Student: What is the target, and where does the binder sit?

Tutor: It is proteasome assembly chaperone 3 from Nitrososphaerota, possibly just one domain of it. The site is a largely hydrophobic face of strands bordered by loops, and the binder is a three-helix minibinder of 66 residues. All structures and effects on binding here are computed predictions, not measurements.

Student: The target sequence is: MSSSDHRTIAVETENRKFDVKILKYENAFFISISEGPSRLGGMIISIGSGPSPSSSEIIPTRQDSLFLKLISQKMASEIRGLCIVSLSVQHELGAGPSKVLIEKITEAIRS

The starting binder, our first reference, is: NNLTEEEEEEEFLNEVEEEFKYFKAQGKTKLLKKQTKSLEKLVKKATKDEAKIINKIIKKMEKVLQ

Computed backbone of the complex, before any changes:
Amino acid sequence: MSSSDHRTIAVETENRKFDVKILKYENAFFISISEGPSRLGGMIISIGSGPSPSSSEIIPTRQDSLFLKLISQKMASEIRGLCIVSLSVQHELGAGPSKVLIEKITEAIRS
Amino acid sequence: NNLTEEEEEEEFLNEVEEEFKYFKAQGKTKLLKKQTKSLEKLVKKATKDEAKIINKIIKKMEKVLQ
């Protein structure tokens, strides 16, 4: 592996295609999820080094804020550090795509 | 892409800065100021290494707001 761990994965579910970029550092994850154009969207930051995770919105969004909070807190807790997640989608994820994205991102990070 | 870890971080932060500029251009300066304050509160809960990254984001927000 190179000195930085940079991964791109493709996730397909319910006839939707998501591109996920994962930058892993010793104490941080930067994760961007995009559908269609590759760009940043709603963005949340979480820290997981303390007894409970803390989060702050960097770029607020009306949609999928719970998904962003859940995944960023999960990954921040796993690395005991910081996680930034960006989500740029054409319409709301919904429960199905949210579960698949969490599963696939978790697999990529642990492998 | 053969960037070092520091170069990849800087590239990401520059993309975030571009989104802040877009937000400001939409007249959402008050929202950016609110998010800056929220990040400053998060820094107080962060370790030294986490605070470093968060402070870089705050610096980009402040640059755009000036």
């Amino acid at each position: 592996m190179s000195s930085s761990d940079h991964r791109t994965i493709a996730v397909e579910t319910e006839n939707r295609k998501f591109d996920v970029k994962i930058l892993k550092y010793e104490n941080a994850f930067f994760i961007s999820i995009s559908e269609g154009p590759s760009r940043l969207g709603g963005m949340i930051i979480s820290i997981g080094s303390g007894p409970s995770p803390s989060s702050s919105e960097i770029i607020p969004t009306r949609q999928d804020s719970l998904f962003l909070k859940l995944i960023s807190q999960k990954m921040a807790s796993e690395i005991r550090g910081l996680c930034i997640v960006s989500l740029s989608v054409q319409h709301e994820l919904g429960a199905g795509p949210s579960k698949v994205l969490i599963e696939k991102i978790t697999e990529a990070i642990r492998s | 892409n053969n960037l070092t870890e520091e170069e990849e971080e800087e590239e990401f932060l520059n993309e975030v800065e571009e989104e802040f500029k877009y937000f400001k251009a939409q007249g959402k300066t008050k929202l950016l100021k609110k998010q800056t304050k929220s990040l400053e509160k998060l820094v107080k809960k962060a370790t030294k290494d986490e605070a470093k990254i968060i402070n870089k984001i705050i610096k980009k927000m402040e640059k755009v707001l000036q």

Does p.Ile53Val in the binder leave binding intact?

Tutor: Yes, predicted binding is essentially untouched, so the reference stays. Ile53, in helix 3, rests on the target's Phe30 and Leu82. Valine is one carbon smaller but reaches both, which suggests a little slack here.

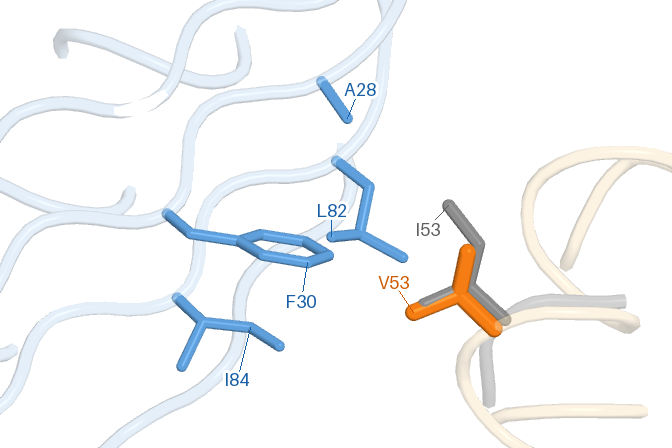
Replacement p.Ile53Val near target Phe30 and Leu82, with the old side chain gray, the new one orange and target residues blue. The close-ups each come from a single predicted structure, whose polar contacts are dashed; the text goes by what most predictions agree on, which may be fewer bonds.

Student: What is the effect of p.Glu50Arg on affinity?

Tutor: Predicted affinity decreases. Glu50, in helix 3, lies against the target's Ile47, Gly81 and Leu82 and hydrogen-bonds to its Ser49. With arginine, no reliable pose emerges. A longer, positive side chain may fit these loops poorly.

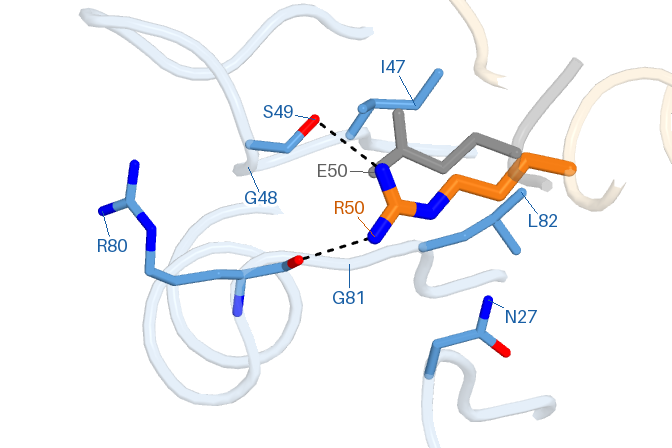
Replacement p.Glu50Arg near target Ile47, Ser49 and Arg80.

Student: Is the p.Glu50Tyr candidate stronger or weaker?

Tutor: Much weaker, by prediction, and its placement is also uncertain. Tyrosine can form hydrogen bonds, but its rigid ring probably cannot reproduce glutamate's approach to target Ser49.

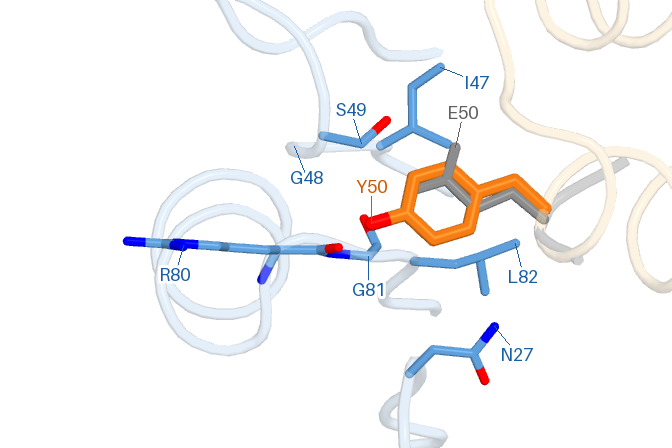
Replacement p.Glu50Tyr, laid onto the reference pose, near target Ser49, Gly81 and Leu82.

Student: Does p.Ile54Ala favour or disfavour binding?

Tutor: It is expected to disfavour binding. Ile54, in helix 3, covers the target's Leu82, whereas the alanine candidate has no dependable pose. I infer that a lone methyl group leaves too little hydrophobic bulk.

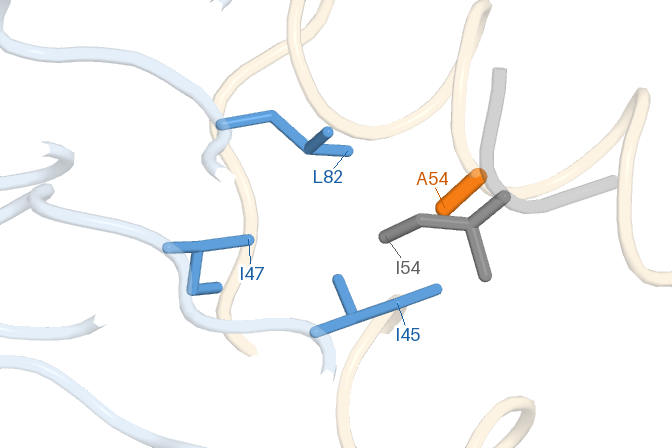
Replacement p.Ile54Ala near target Ile45, Ile47 and Leu82.

Student: Where does p.Glu5Asp/p.Leu31Tyr belong: stronger binder, weaker binder or no change?

Tutor: No change is predicted, and neither replacement is kept. In helix 1, Asp5 still touches target Tyr25 but loses Glu5's backbone hydrogen bond to it and the contact with target Ser4. In helix 2, Tyr31 leans on target Pro60 as leucine does. Both could be neutral, or they could cancel.

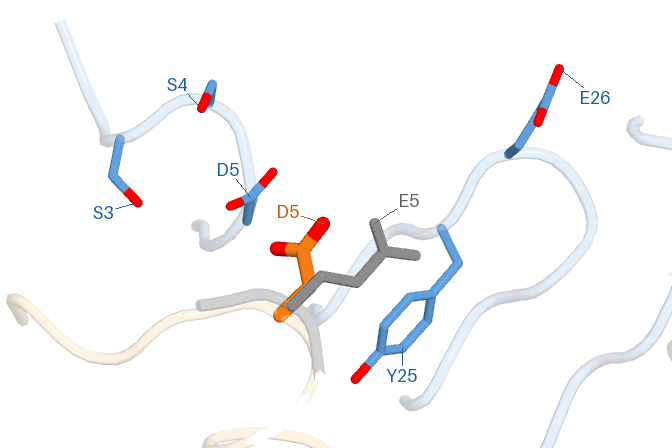
Replacement p.Glu5Asp near target Ser4 and Tyr25.

Student: Does binding survive p.Glu15Gly/p.Glu50Asp?

Tutor: It is predicted to be impaired, with no trustworthy pose. Glu15 only grazes target Leu40, but glycine could loosen helix 1. Aspartate keeps Glu50's charge yet may be too short for its bond to target Ser49. Either could be responsible.

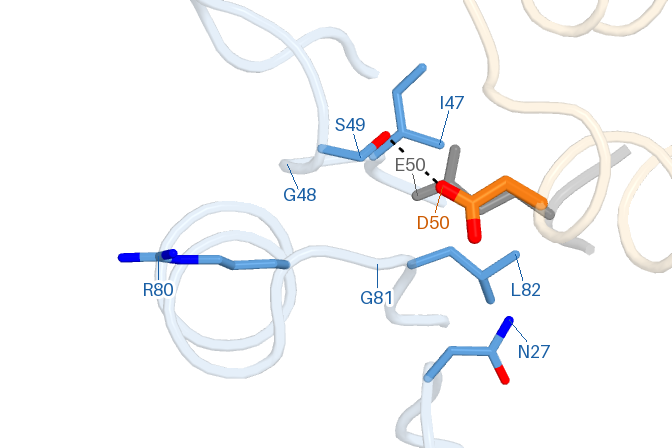
Replacement p.Glu50Asp near target Ile47, Ser49 and Leu82.

Student: How does p.Phe23Leu/p.Leu31Tyr affect affinity?

Tutor: Predicted affinity increases greatly, and this becomes the reference. In helix 1, binder Leu23 keeps phenylalanine's contact with target Pro60 but gives up Ile59. Tyr31 now extends along the target from Glu57 to Pro60 and hydrogen-bonds to Glu57. Binder Gln35 gains a bond to that residue's backbone, and binder Leu39 meets target Ile58.

Student: Why does Tyr31 behave differently beside Phe23?

Tutor: Perhaps the smaller leucine makes room for its ring. Neither replacement appears alone, though, so the credit belongs to the pair.

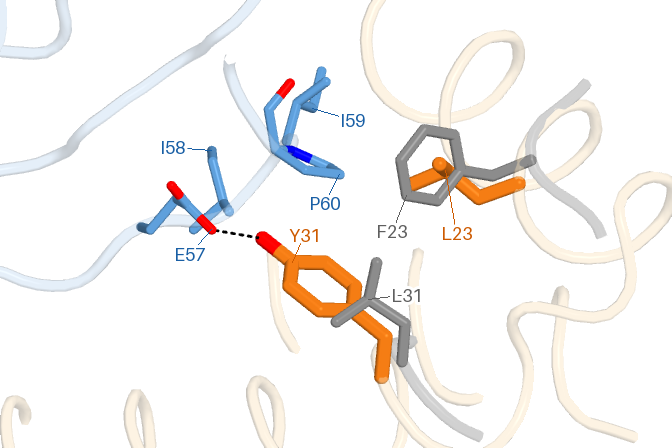
Replacements p.Phe23Leu/p.Leu31Tyr near target Glu57, Ile58, Ile59 and Pro60.

Student: Stronger or weaker with p.Lys45Arg?

Tutor: Weaker, in the prediction. Lys45, in helix 2, only brushes the target's Ile47 and Ser54, while arginine hydrogen-bonds to target Ser52 and Ser54. Those added bonds do not explain the decline.

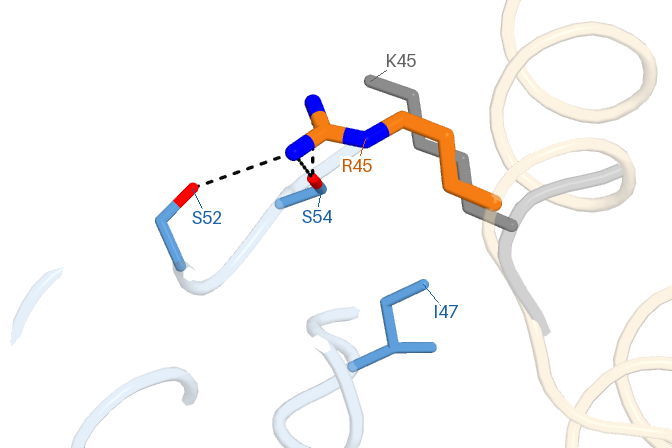
Replacement p.Lys45Arg near target Ile47, Ser52 and Ser54.

Student: Does p.Glu50Phe help or hinder binding?

Tutor: It strongly hinders predicted binding and leaves the pose unresolved. Phenylalanine cannot replace the side-chain hydrogen bond to target Ser49. Since tyrosine fares similarly, rings seem ill suited here despite the hydrophobic neighbours.

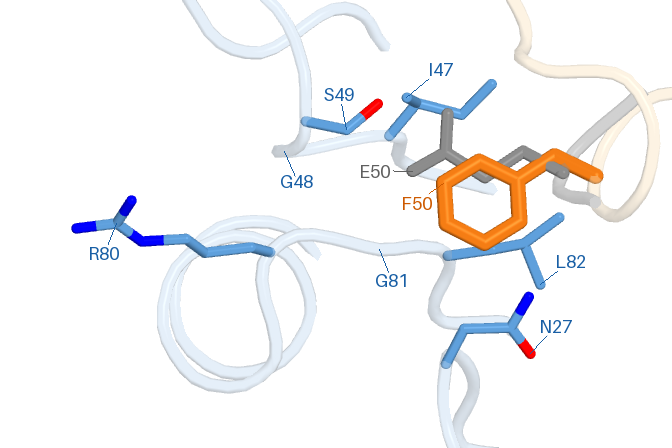
Replacement p.Glu50Phe near target Ile47, Ser49 and Leu82.

Student: How would you sort p.Glu5Pro?

Tutor: As a predicted stronger binder, and the new reference. Glu5 at this stage touches only target Tyr25. Proline also reaches target Ser4, and the backbone hydrogen bond to Tyr25 returns. Proline often suits the start of a helix and may steady this one.

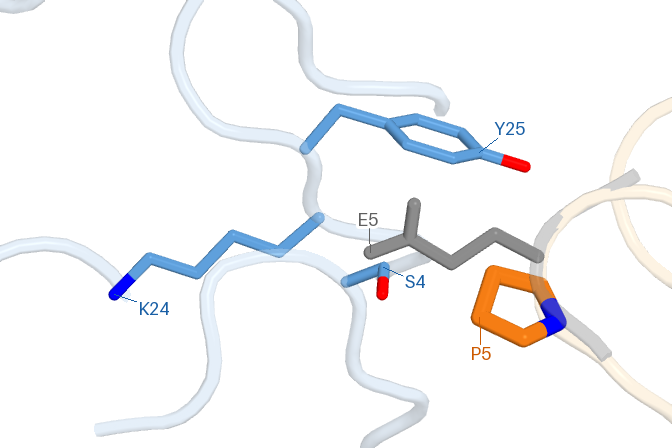
Replacement p.Glu5Pro near target Ser4 and Tyr25.

Student: Does p.Glu19Leu leave binding intact?

Tutor: No, it severely impairs modelled binding. Both side chains, in helix 1, touch the target's Leu40 and Ile59, but binder Leu39 and Met61 lose target Ile58, and Tyr31 stops resting on target Glu57. Charge may matter: Glu19 pairs with target Arg39 in the starting design, although that salt bridge is absent from the reference.

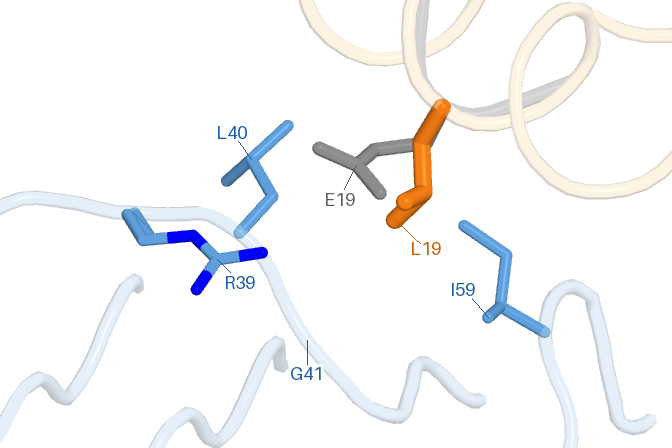
Replacement p.Glu19Leu near target Arg39, Leu40 and Ile59.

Student: What happens to affinity with p.Glu8Gln/p.Glu9Ala?

Tutor: Computed affinity falls sharply. Both helix 1 positions keep their target partners: His6 and Leu23 for position 8, Tyr25 and Phe30 for position 9. Farther away, Tyr31 loses its hold on target Glu57 and the binder's Leu23 moves from target Pro60 to Ile59, suggesting that the whole binder shifts.

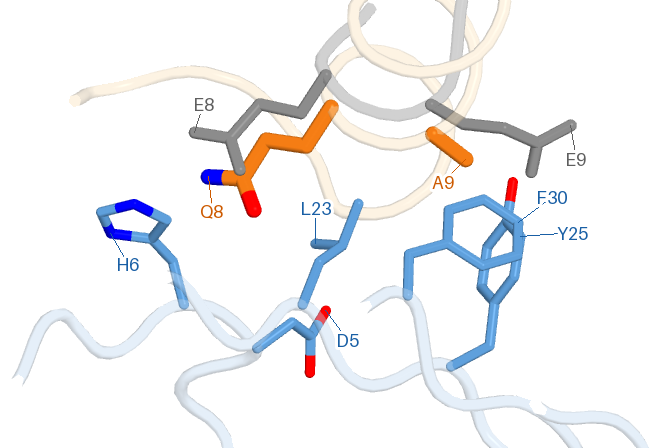
Replacements p.Glu8Gln/p.Glu9Ala near target His6, Leu23, Tyr25 and Phe30.

Student: And p.Glu9Ala alone, stronger or weaker?

Tutor: Weaker by prediction, though less so than the pair, implying that Gln8 adds to the loss there. Alanine still touches target Tyr25 and Phe30 but probably covers less of their rings. Tyr31 also slips off target Ile58 and Ile59.

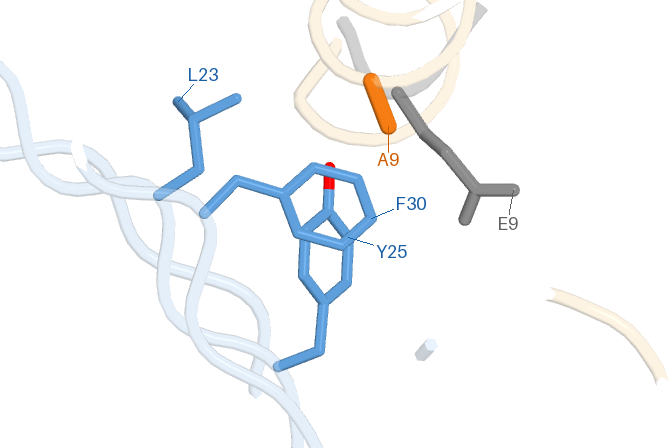
Replacement p.Glu9Ala near target Tyr25 and Phe30.

Student: Is p.Gln35Glu/p.Ile53Val favourable or unfavourable?

Tutor: Very unfavourable for predicted binding. In helix 2, Glu35 trades glutamine's bond to the target Glu57 backbone for one to target Ser56, and Tyr31 switches its bond to that backbone. Val53 keeps its partners. Valine is neutral in the starting design, so suspicion falls on the new acid beside target Glu57, without proof.

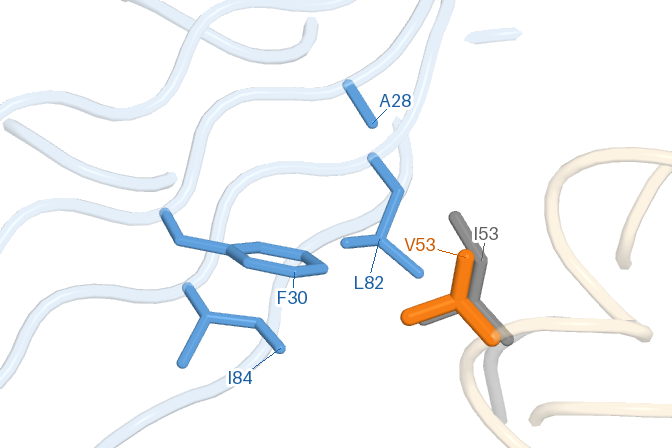
Replacement p.Ile53Val near target Phe30 and Leu82.

Student: Which bin takes p.Gln35Lys?

Tutor: Weaker binder, as modelled. Lysine stays against target Glu57 but loses the backbone hydrogen bond, and binder Ile57 leaves target Ile58. Opposite charge is evidently not enough. Glutamine's neutral amide seems better matched to this strand.

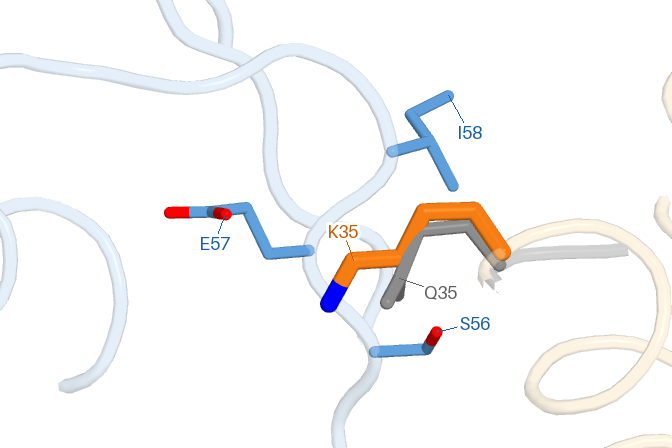
Replacement p.Gln35Lys near target Ser56 and Glu57.

Student: Is binding preserved with p.Leu42Gln/p.Ile57Val?

Tutor: No, the prediction is a large loss. Leu42, in helix 2, sits on the target's Ile47, Ser54 and Ser55. Glutamine keeps Ile47 and hydrogen-bonds to target Ser56 and the backbones of Ile45 and Ser54. In helix 3, Val57 touches target Ile45 instead of Ile58. Burying an amide may cost more than its bonds repay, but the two effects cannot be separated.

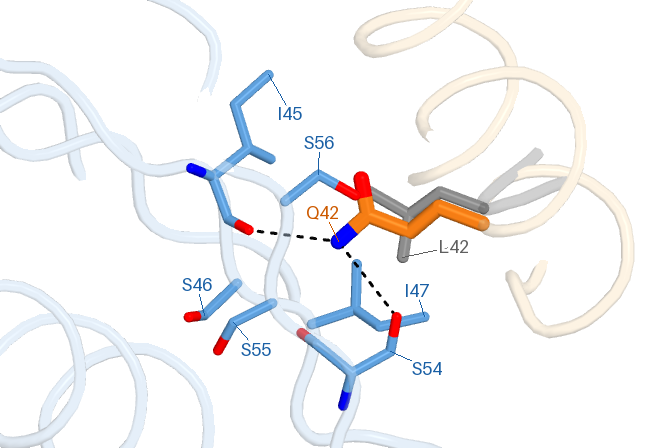
Replacement p.Leu42Gln near target Ile45, Ile47, Ser54 and Ser56.

Student: What does p.Leu39Ile do to affinity?

Tutor: Expected affinity drops steeply. Leu39, in helix 2, presses on target Ile58, while isoleucine only skims it and target Ser56. Tyr31 also loses its packing along target Glu57 to Ile59. The side chains are isomers, so branching closer to the backbone is the likely problem.

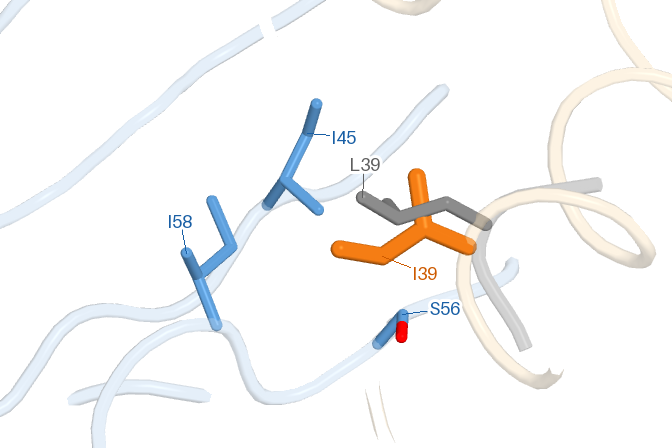
Replacement p.Leu39Ile near target Ser56 and Ile58.

Student: Which word fits p.Glu9Phe, stronger or weaker?

Tutor: Stronger, by prediction, and it becomes the reference. Phenylalanine keeps target Tyr25 and Phe30 as partners, and binder Glu6 now reaches Tyr25 too. Given the alanine result, a broad side chain seems to suit this aromatic patch. The gain comes despite binder Asp49 nearing the like-charged target Glu26, Pro5 losing its backbone bond, and binder Phe20 leaving target Ile58.

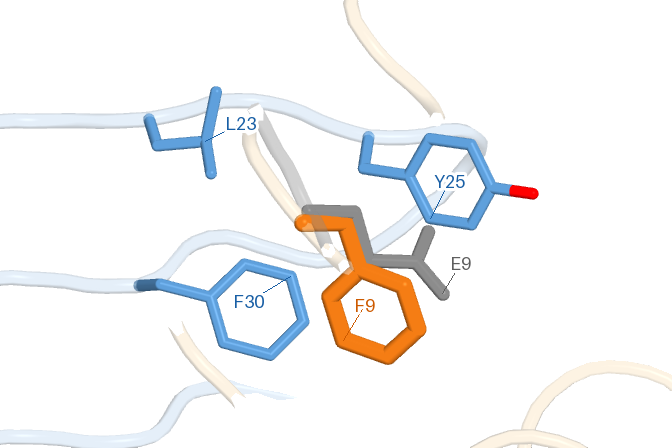
Replacement p.Glu9Phe near target Leu23, Tyr25 and Phe30.

Student: Does p.Glu19Tyr favour or disfavour binding?

Tutor: It heavily disfavours predicted binding. Tyrosine keeps target Ile59 but loses Leu40, while Tyr31's bond to target Glu57 and Leu39's contact with target Ile58 disappear. As with leucine, removing this glutamate seems to unsettle the neighbouring interface.

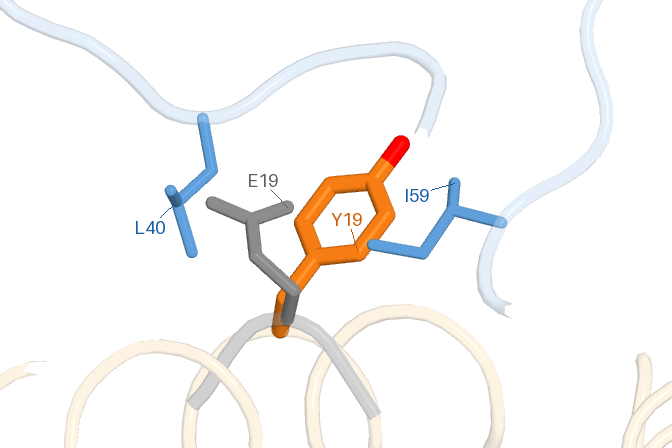
Replacement p.Glu19Tyr near target Leu40 and Ile59.

Student: Which design is best overall?

Tutor: The one carrying p.Glu5Pro/p.Glu9Phe/p.Phe23Leu/p.Leu31Tyr. It is predicted to bind far better than the start, with a confidently modelled interface.

Its sequence is: NNLTPEEEFEEFLNEVEEEFKYLKAQGKTKYLKKQTKSLEKLVKKATKDEAKIINKIIKKMEKVLQ

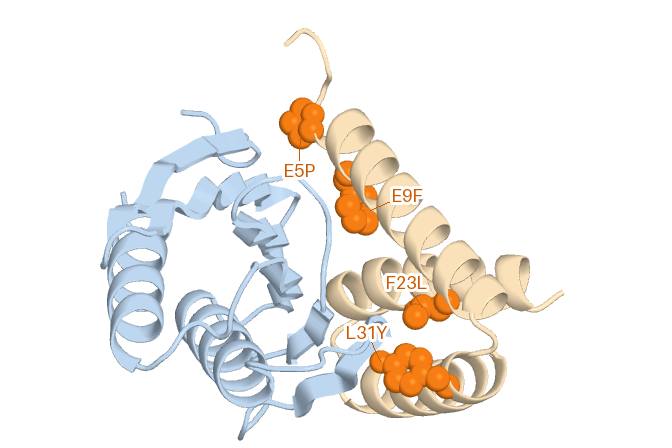
The whole final complex, with the target pale blue, the binder pale orange and side chains that differ from the start as orange spheres.

Student: So what does this target want from a binder?

Tutor: The predictions favour hydrophobic cover across its strands. That means binder Phe9 on target Tyr25 and Phe30, Leu39 on target Ile58, and Ile54 on target Leu82, with binder Phe12, Val16, Leu42 and Ile57 filling out the face. Position 53 accepts valine in the starting design.

At the edges, they favour proline near the start of helix 1, the binder's Leu23 and Tyr31 together by target Pro60, and Gln35 bonding to the target Glu57 backbone. They also favour keeping glutamate at binder positions 19 and 50, and probably 8.

They argue against rings or arginine at binder position 50, leucine or tyrosine at 19, alanine at 9 or 54, isoleucine at 39, arginine at 45 and charge at 35. Extra hydrogen bonds alone are no guarantee, and many predicted losses coincide with a disturbed fit along target Glu57 to Pro60.